The target is molybdopterin-guanine dinucleotide biosynthesis protein B from Pontibacillus, possibly just one domain of it: MREYPFVILQVVGYKNSGKTSVITSLIKALQKEGLKVGTLKHHGHGGEPDKLDHGTDSSRHFDAGAVVSGVEGEGVFQWNVREKSWSLDELLNLYQPLGLDVVLVEGYKSEPYPKWVLLRDDRDVKLLKEVKNIYGIVTSGTISHDSVPCVPREEEETYIRIIKNQIKGELDGK

The binder is a nanobody, which starts out as: QVQLVESGGGLVQVGGSLRLSCVVSGSVSSLNTMGWYRQAPGKRREMVADINVFGITDYAGSVKGRFTISRDNAKKTSYLQMNNVKPEDTGVYYCRLIGWGEYWGQGTQVTVSS

Predicted structure:
């Protein structure tokens, strides 16, 4: 597990467990605290992710075989970077010069970083055998623990506040 | 500072048993996944066993059925019970804790003799 100048939190769960919704709510809560937030998502389908710059000149450069293509406008930078494969740590290294306080990672469930686990219900409990470094659980099921928060899915304000406070606590320790 | 202190290493005969302990001390906001790794001479450090906060365990195939990891959260301690040890179990055993950071003990030598 590598060390970075930002706090890393993973949000993991099976398909339709609410990962994107939780990360979106976290971004909003963290930005209200004045924190600079990055995100990274594992593309779970085969093949390349959809390009944000589709139909642009930079997209045409990439399709022609450029290893890296980029476009900037009004302080927004978009780029495509091709490699045989990307590890999570290789991607996080690309984030280091950006002055981020926290990086929220959607997926990458086999990685060892602190994570919240989203369970749709008790049928998803096998995910707890597949992941490490659990700091909380969101679920509609019956799971409880003496020291790990287990929060109902409908109590969004509650688990967002807990996650935010965990991240802030770690930032204060830096 | 977070410190991990291993104990219980030493010399053990083939087929024997040994119990390793790792105590976590210092300012840790929460314990999370605890584990044991080992390194034999000239080899890479390899995972032996992990245990998460729910007590769910994972083992290297070479130690399944012989080694047991456990934890005592109140004492901030993990244990590795090594049974039916083999010569290939010889090495330096490291305690690992992952949380917001990653922490390692200094290691304890286990030597299996015939």
């Amino acid at each position: 597990m590598r060390e970075y100048p930002f706090v890393i939190l993973q949000v993991v769960g099976y398909k339709n467990s609410g990962k994107t919704s939780v990360i979106t709510s976290l971004i909003k809560a963290l930005q209200k605290e004045g924190l600079k937030v990055g995100t990274l998502k594992h593309h779970g389908h085969g093949g390349e992710p959809d390009k944000l710059d589709h139909g642009t000149d930079s997209s045409r450069h990439f399709d022609a075989g450029a290893v890296v293509s980029g476009v900037e406008g009004e302080g927004v930078f978009q780029w495509n970077v091709r490699e045989k494969s990307w590890s999570l740590d290789e991607l996080l290294n690309l984030y280091q010069p950006l002055g981020l306080d926290v990086v929220l990672v959607e997926g990458y469930k086999s990685e060892p970083y602190p994570k919240w686990v989203l369970l749709r219900d008790d049928r998803d409990v096998k995910l707890l055998k597949e992941v490490k470094n659990i700091y909380g659980i969101v679920t509609s099921g019956t799971i409880s623990h003496d020291s790990v928060p287990c929060v109902p899915r409908e109590e969004e304000e509650t688990y967002i506040r807990i996650i935010k406070n965990q991240i802030k606590g770690e930032l204060d320790g830096k | 500072q977070v410190q991990l202190v291993e104990s219980g290493g030493g010399l053990v005969q083939v087929g024997g048993s040994l119990r390793l302990s790792c105590v976590v001390s210092g300012s840790v906001s929460s314990l999370n996944t605890m584990g044991w790794y080992r390194q034999a001479p000239g080899k890479r450090r390899e995972m032996v066993a992990d245990i998460n906060v729910f007590g769910i365990t994972d083992y290297a195939g070479s130690v399944k059925g012989r080694f047991t990891i456990s934890r005592d959260n109140a004492k901030k301690t993990s244990y590795l019970q090594m049974n039916n040890v083999k010569p290939e179990d010889t090495g330096v055993y490291y305690c690992r804790l992952i949380g917001w950071g990653e922490y390692w003990g200094q290691g304890t030598q286990v030597t299996v003799s015939s």

Numbering runs sequentially along each chain, with no antibody scheme. The structures and binding effects that follow may be plausible, but all are computed and none is measured.

The site centres on a target loop running from Val131 to Tyr135. On one side are Leu128 and Lys129, in a helix, and a largely nonpolar patch around Ile137, His145 and Val148. On the other are Met1, the strand residues Val7 and Leu9, and a helix carrying Gln166 and Glu170. The nanobody's CDR1 meets the central loop, CDR2 takes the Leu128 side, and CDR3 takes the other. Every mutation is in the nanobody, and each design is compared with the parent sequence, meaning the best one so far.

We begin with tyrosine in place of Asn32, methionine in place of Arg96 and threonine in place of Ile98. This design underperforms badly in silico, and no reliable complex emerges. In the parent, CDR1's Asn32 hydrogen-bonds to the target backbone at Asn133 and Ile134, while CDR3's Ile98 rests on Met1, Pro112 and Asn133. Losing either may outweigh any relief from separating Arg96 from the like charge of the target's Lys132.

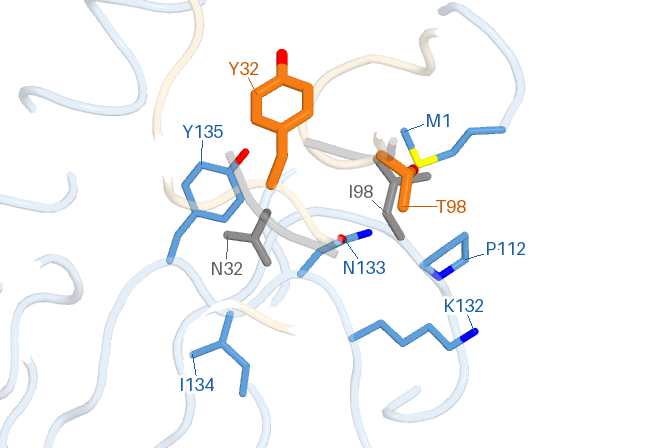
Tyr32 and Thr98 are shown near target Met1, Pro112 and Lys132 to Tyr135, with old side chains gray, new ones orange and the target blue. The close-ups each come from a single predicted structure, whose polar contacts are dashed; the description keeps to bonds found in a majority of the models.

Next come aspartate in place of Asn32, arginine in place of Asp50 and threonine in place of Ile98. The modelled interaction gets much weaker, with no settled pose. Asp50, in CDR2, forms a salt bridge with the target's Lys132, so arginine would turn attraction into repulsion. Aspartate also lacks asparagine's hydrogen-bond donor, leaving more than one suspect.

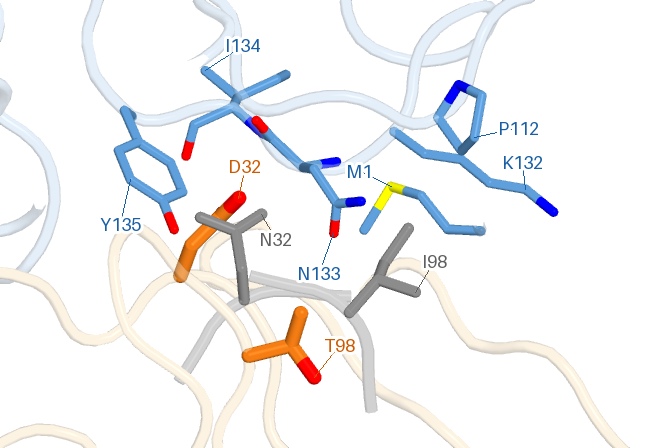
Asp32 and Thr98 appear with target Met1, Pro112, Asn133 and Ile134.

Within CDR3, we try histidine in place of Ile98, leucine in place of Trp100 and valine in place of Glu102. The design falls far behind in silico and cannot be placed with confidence. Trp100 spreads over the target's Val7, Leu9, Pro114, Tyr135, Gln166 and Glu170, probably more than leucine can cover. Valine also cannot supply Glu102's hydrogen bond to the Met1 backbone.

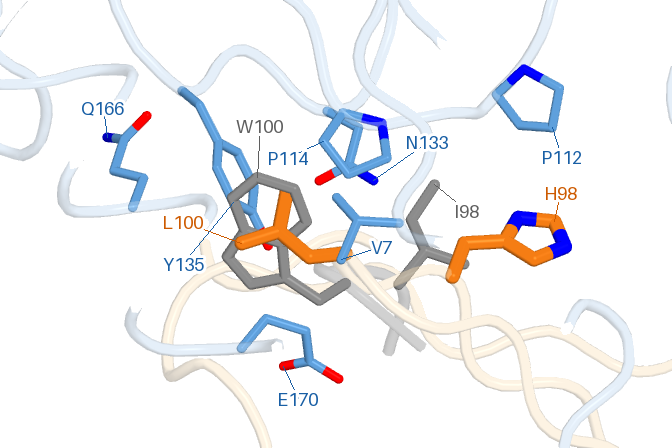
Leu100 and His98 are drawn with target Val7, Pro114, Asn133, Tyr135 and Glu170.

Now take leucine in place of Ile56, arginine in place of Gly99 and serine in place of Gly101. The modelled interaction weakens sharply, and the pose is uncertain. Ile56 lies against the target's Leu128 and Lys129, and Gly101 only grazes Met1. Gly99 brings its backbone close enough to hydrogen-bond with Asn133, so a long side chain there may not fit.

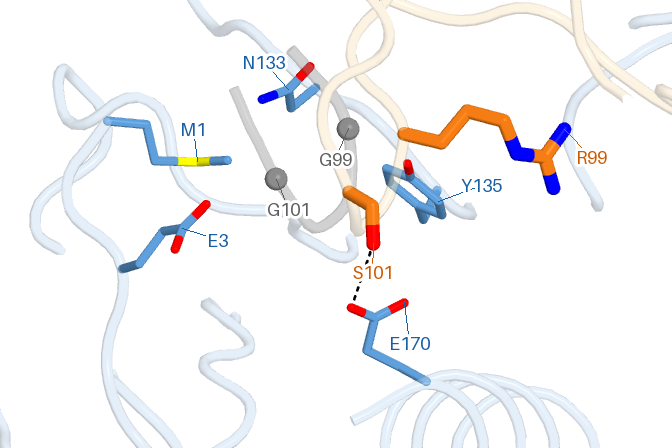
Arg99 and Ser101 are shown with target Met1, Asn133 and Tyr135.

With phenylalanine in place of Ile56 alone, the design outperforms its parent in silico. The ring meets the same target residues, Leu128 and Lys129, and the nanobody's Asn52 gains a hydrogen bond to the backbone of Val131. A broad, flat side chain may suit leucine and the nonpolar stem of lysine better. Phe56 joins the parent sequence.

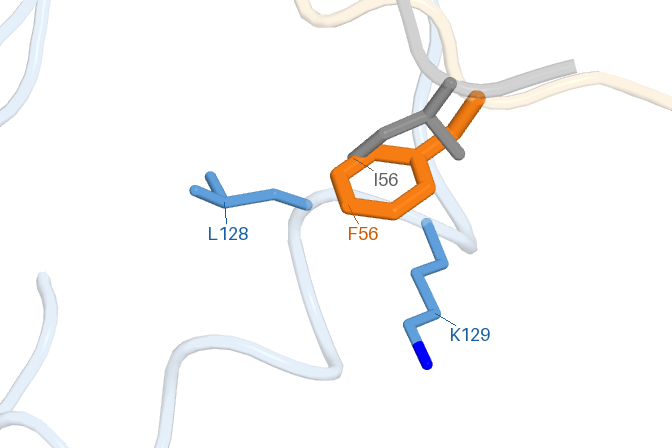
Phe56 replaces isoleucine beside target Leu128 and Lys129.

Back in CDR3, we put leucine in place of Ile98, tyrosine in place of Gly99 and tyrosine in place of Glu102. The result underperforms by a wide margin in silico. Leu98 reaches the target's Lys132 but gives up Met1, Pro112 and a backbone hydrogen bond to Asn133. Tyr99 leans on Tyr135, and Tyr102 hydrogen-bonds to Met1. The added bulk may be shifting the loop.

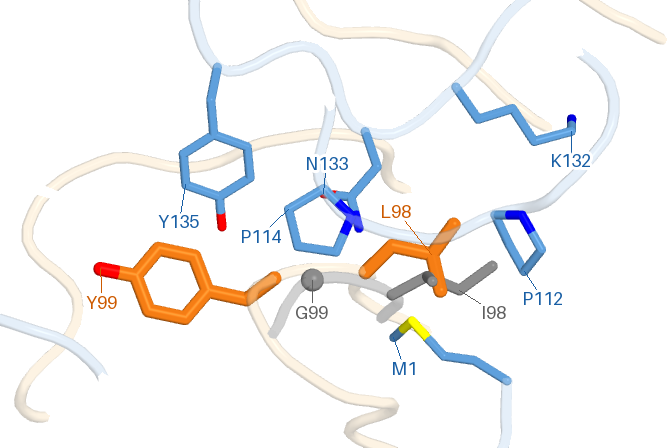
Leu98 and Tyr99 appear with target Met1, Pro112, Lys132, Asn133 and Tyr135.

Consider aspartate in place of Asn32, serine in place of Thr33 and isoleucine in place of Phe56. The modelled interaction gets weaker. Asp32 keeps a hydrogen bond to the target's Tyr135, but Ser33 loses threonine's contact with Lys132 and part of its bonding to Asn133. Although Trp100 now reaches Ile167, Asn52 lets go of Val131, consistent with that bond depending on Phe56.

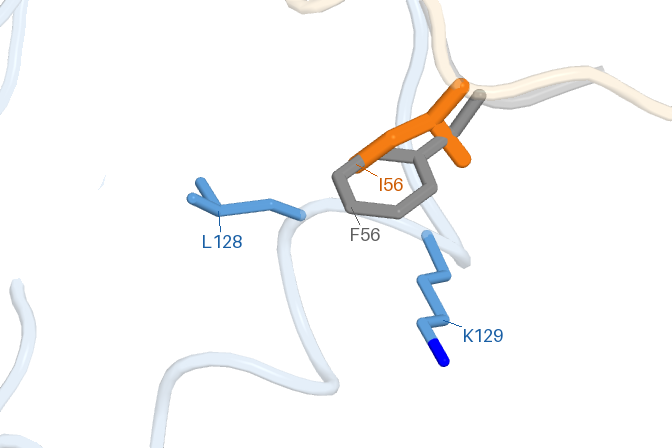
Ile56 replaces phenylalanine next to target Leu128 and Lys129.

In CDR2, we try tyrosine in place of Asn52, arginine in place of Phe54 and tryptophan in place of Phe56. This greatly underperforms in silico, yielding no dependable pose. Phe54 sits among the target's Leu128, Ile134, Ile137, Ile143, His145 and Val148, probably a poor home for a charge. The other mutations remove Asn52's hydrogen-bonding amide and enlarge the neighbouring ring.

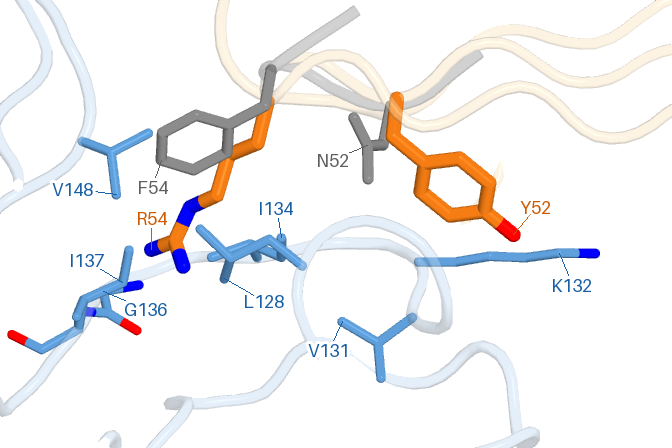
Arg54 and Tyr52 are overlaid on the parent's pose, near target Leu128, Val131, Ile134 and Ile137.

Then come leucine in place of Phe54, asparagine in place of Asp58 and threonine in place of Gly99. The modelled interaction gets stronger. Leu54 keeps the target's Leu128, Ile134 and His145, drops Ile137, Ile143 and Val148, and takes over from Val53 in making a backbone hydrogen bond to His145. Asn58 brushes Lys129, where aspartate had no lasting contact. Thr99's backbone bonds to Asn133, which glycine only skims in this parent. The credit cannot be divided, and all three carry forward.

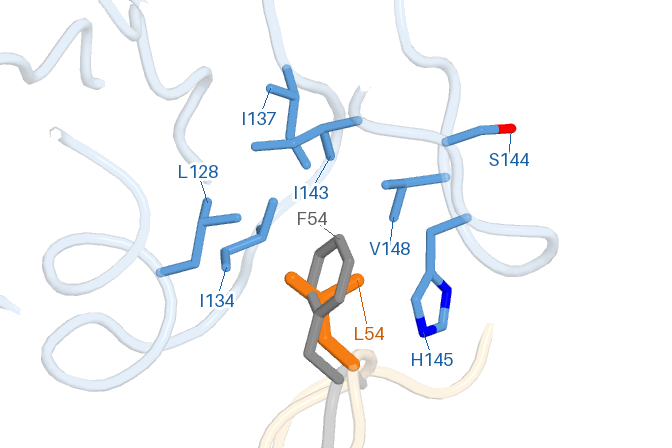
Leu54 replaces phenylalanine among target Leu128, Ile134, Ile137 and His145.

What about phenylalanine in place of Leu54, valine in place of Arg96 and valine in place of Ile98? It underperforms in silico. The ring regains the target's Ile137, Ile143 and Val148 but leaves Leu128, and the His145 bond returns to Val53. Val96 removes the like charge near Lys132, and Trp100 gains a bond to Tyr135. The shorter Val98, however, loses Pro112 and Lys132, which may offset those gains.

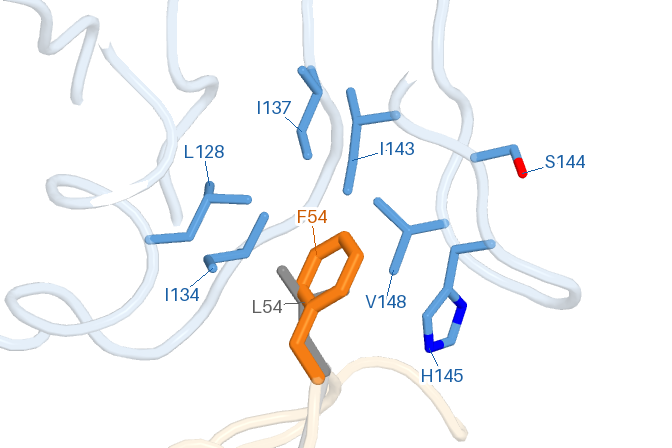
Phe54 replaces leucine among target Ile134, Ile137, Ile143, His145 and Val148.

Tyrosine in place of Asn52, on its own, makes the modelled interaction far weaker, and no convincing pose remains. Asparagine's small amide hydrogen-bonds to the target backbone at Leu128 and Val131. A bulky ring presumably cannot fit there and reproduce those bonds.

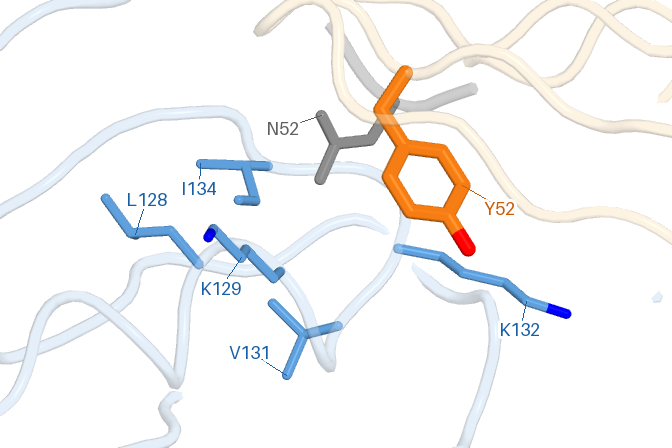
Tyr52 is shown with target Leu128, Val131 and Lys132.

Staying in CDR2, we put tyrosine in place of Asp50, tryptophan in place of Val53 and valine in place of Phe56. The design trails far behind in silico, without a trustworthy pose. It gives up the charge that pairs with the target's Lys132 and the ring over Leu128 and Lys129. It also adds bulk where Val53's backbone bonds to Ser147. Any of these could contribute.

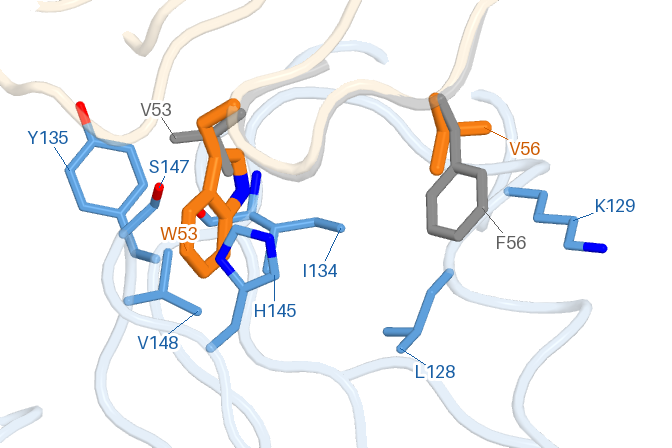
Trp53 and Val56 are laid onto the parent's pose, near target Leu128, Lys129, His145 and Ser147.

Next are tryptophan in place of Asp50, tyrosine in place of Leu54 and leucine in place of Glu102. The modelled interaction is much weaker. Trp50 lies against the target's Glu130, Val131 and Lys132 but forms no salt bridge. Tyr54 extends to Ile137 and Ile143, handing the His145 bond to Val53, while Leu102 loses its hold on Met1. The extra packing apparently fails to repay the lost polar interactions.

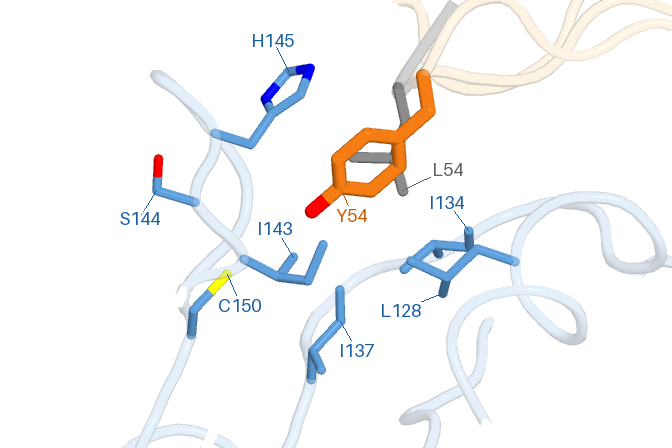
Tyr54 appears among target Leu128, Ile134, Ile137, Ile143 and His145.

Now we have alanine in place of Ser30, leucine in place of Ile98 and arginine in place of Gly101. This outperforms the parent in silico. Ala30, in CDR1, sheds a faint contact with the target's Tyr135. Leu98 keeps isoleucine's partners, and Trp100 gains a backbone hydrogen bond to Tyr135. Arg101 sits near the like charge of Lys174, so the contacts explain the gain only in part. All three enter the parent sequence.

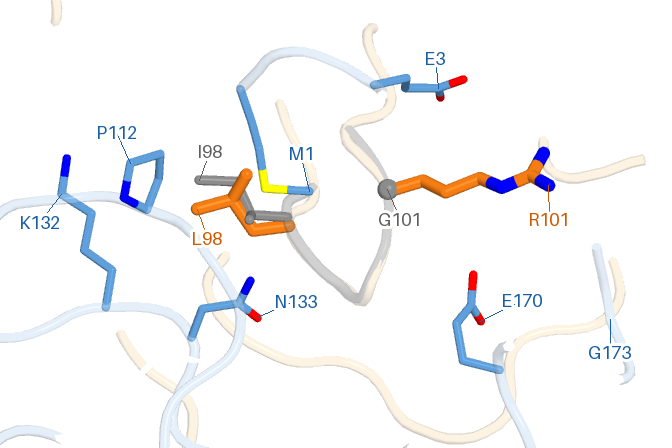
Leu98 and Arg101 are drawn with target Met1, Pro112, Lys132, Asn133 and Glu170.

With alanine in place of Thr33, tryptophan in place of Asn52 and glutamine in place of Leu98, the modelled interaction weakens greatly and the pose becomes unreliable. Alanine lacks the hydroxyl that bonds to the target's Asn133, and glutamine puts a polar group against Met1 and Pro112. Given the result with tyrosine, a large ring at position 52 might be enough by itself.

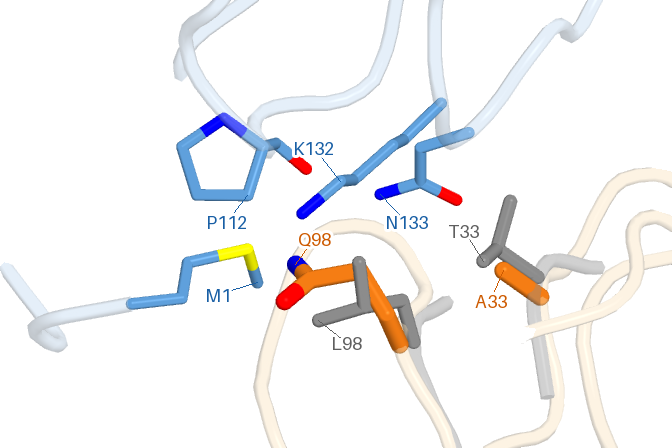
Gln98 and Ala33 are superposed on the parent's pose, with target Met1, Pro112, Lys132 and Asn133.

Asparagine in place of Leu54, with nothing else changed, underperforms heavily in silico and gives no confident placement. The residues are similar in size, so polarity is the likely cause. Against the target's Leu128 and Ile134, an amide would shed water and get little in return.

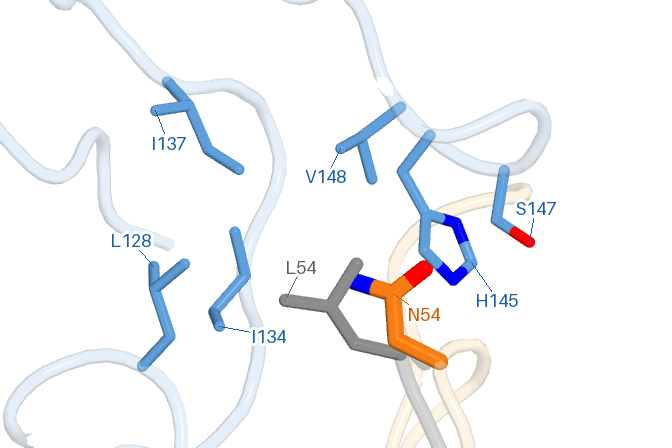
Asn54 is overlaid on the parent's pose, near target Leu128, Ile134 and His145.

We turn to isoleucine in place of Leu54, valine in place of Leu98 and serine in place of Glu102. The modelled interaction gets far weaker. Ile54 retains only its packing on the target's His145, and Val98 only Met1. Ser102 loses the hydrogen bond to Met1, and Asn58 loses one to Lys129. Shape and reach seem to matter even when a side chain stays nonpolar.

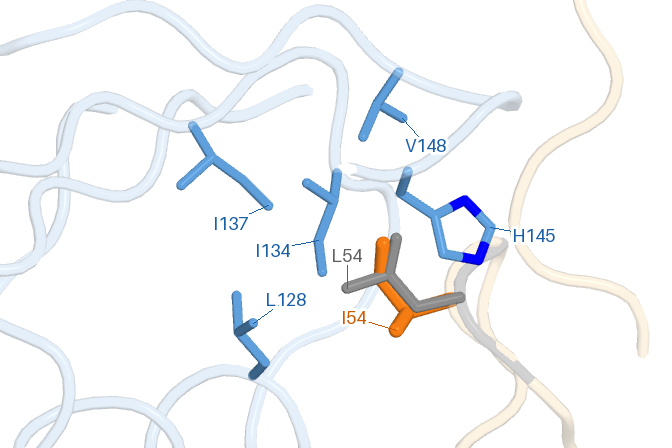
Ile54 replaces leucine near target Leu128, Ile134 and His145.

The best design overall is therefore the parent sequence carrying Ala30, Leu54, Phe56, Asn58, Leu98, Thr99 and Arg101. It far outperforms the start in silico, and its interface is predicted with confidence: QVQLVESGGGLVQVGGSLRLSCVVSGSVSALNTMGWYRQAPGKRREMVADINVLGFTNYAGSVKGRFTISRDNAKKTSYLQMNNVKPEDTGVYYCRLLTWREYWGQGTQVTVSS

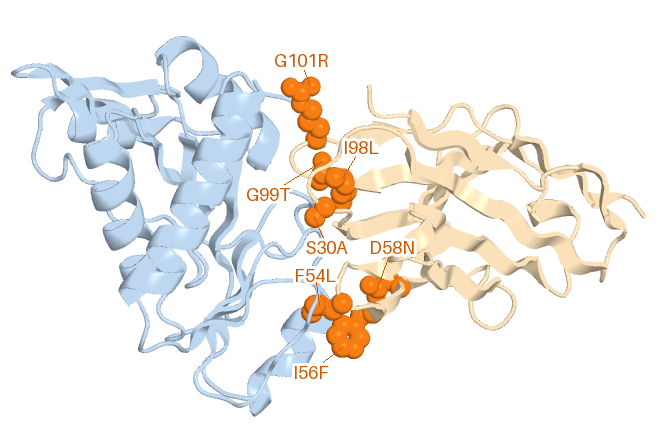
The whole final complex shows the target in pale blue, the nanobody in pale orange and the mutated side chains as orange spheres.

So what does this target want? The predictions favor small polar side chains that meet its exposed backbone: the nanobody's Asn32 and Thr33 at Asn133 and Ile134, Asn52 at Leu128 and Val131, and Asn58 at Lys129. They favor keeping Asp50 opposite Lys132 and Glu102 against Met1, with a compact residue such as threonine at 99, whose backbone meets Asn133.

Around these bonds, they favor well-fitted nonpolar groups: leucine at 54 against Leu128, Ile134 and His145, phenylalanine at 56 over Leu128 and Lys129, leucine or isoleucine at 98 reaching Pro112, and tryptophan at 100 spanning Val7, Leu9, Tyr135 and the Gln166 helix.

Single mutations give the clearest predictions: prefer phenylalanine to isoleucine at 56, and avoid tyrosine at 52 and asparagine at 54. More tentatively, since these changes come only in combinations, the predictions argue against removing the negative charge at 50, shortening or adding polarity at 98, crowding 99 and shrinking 100.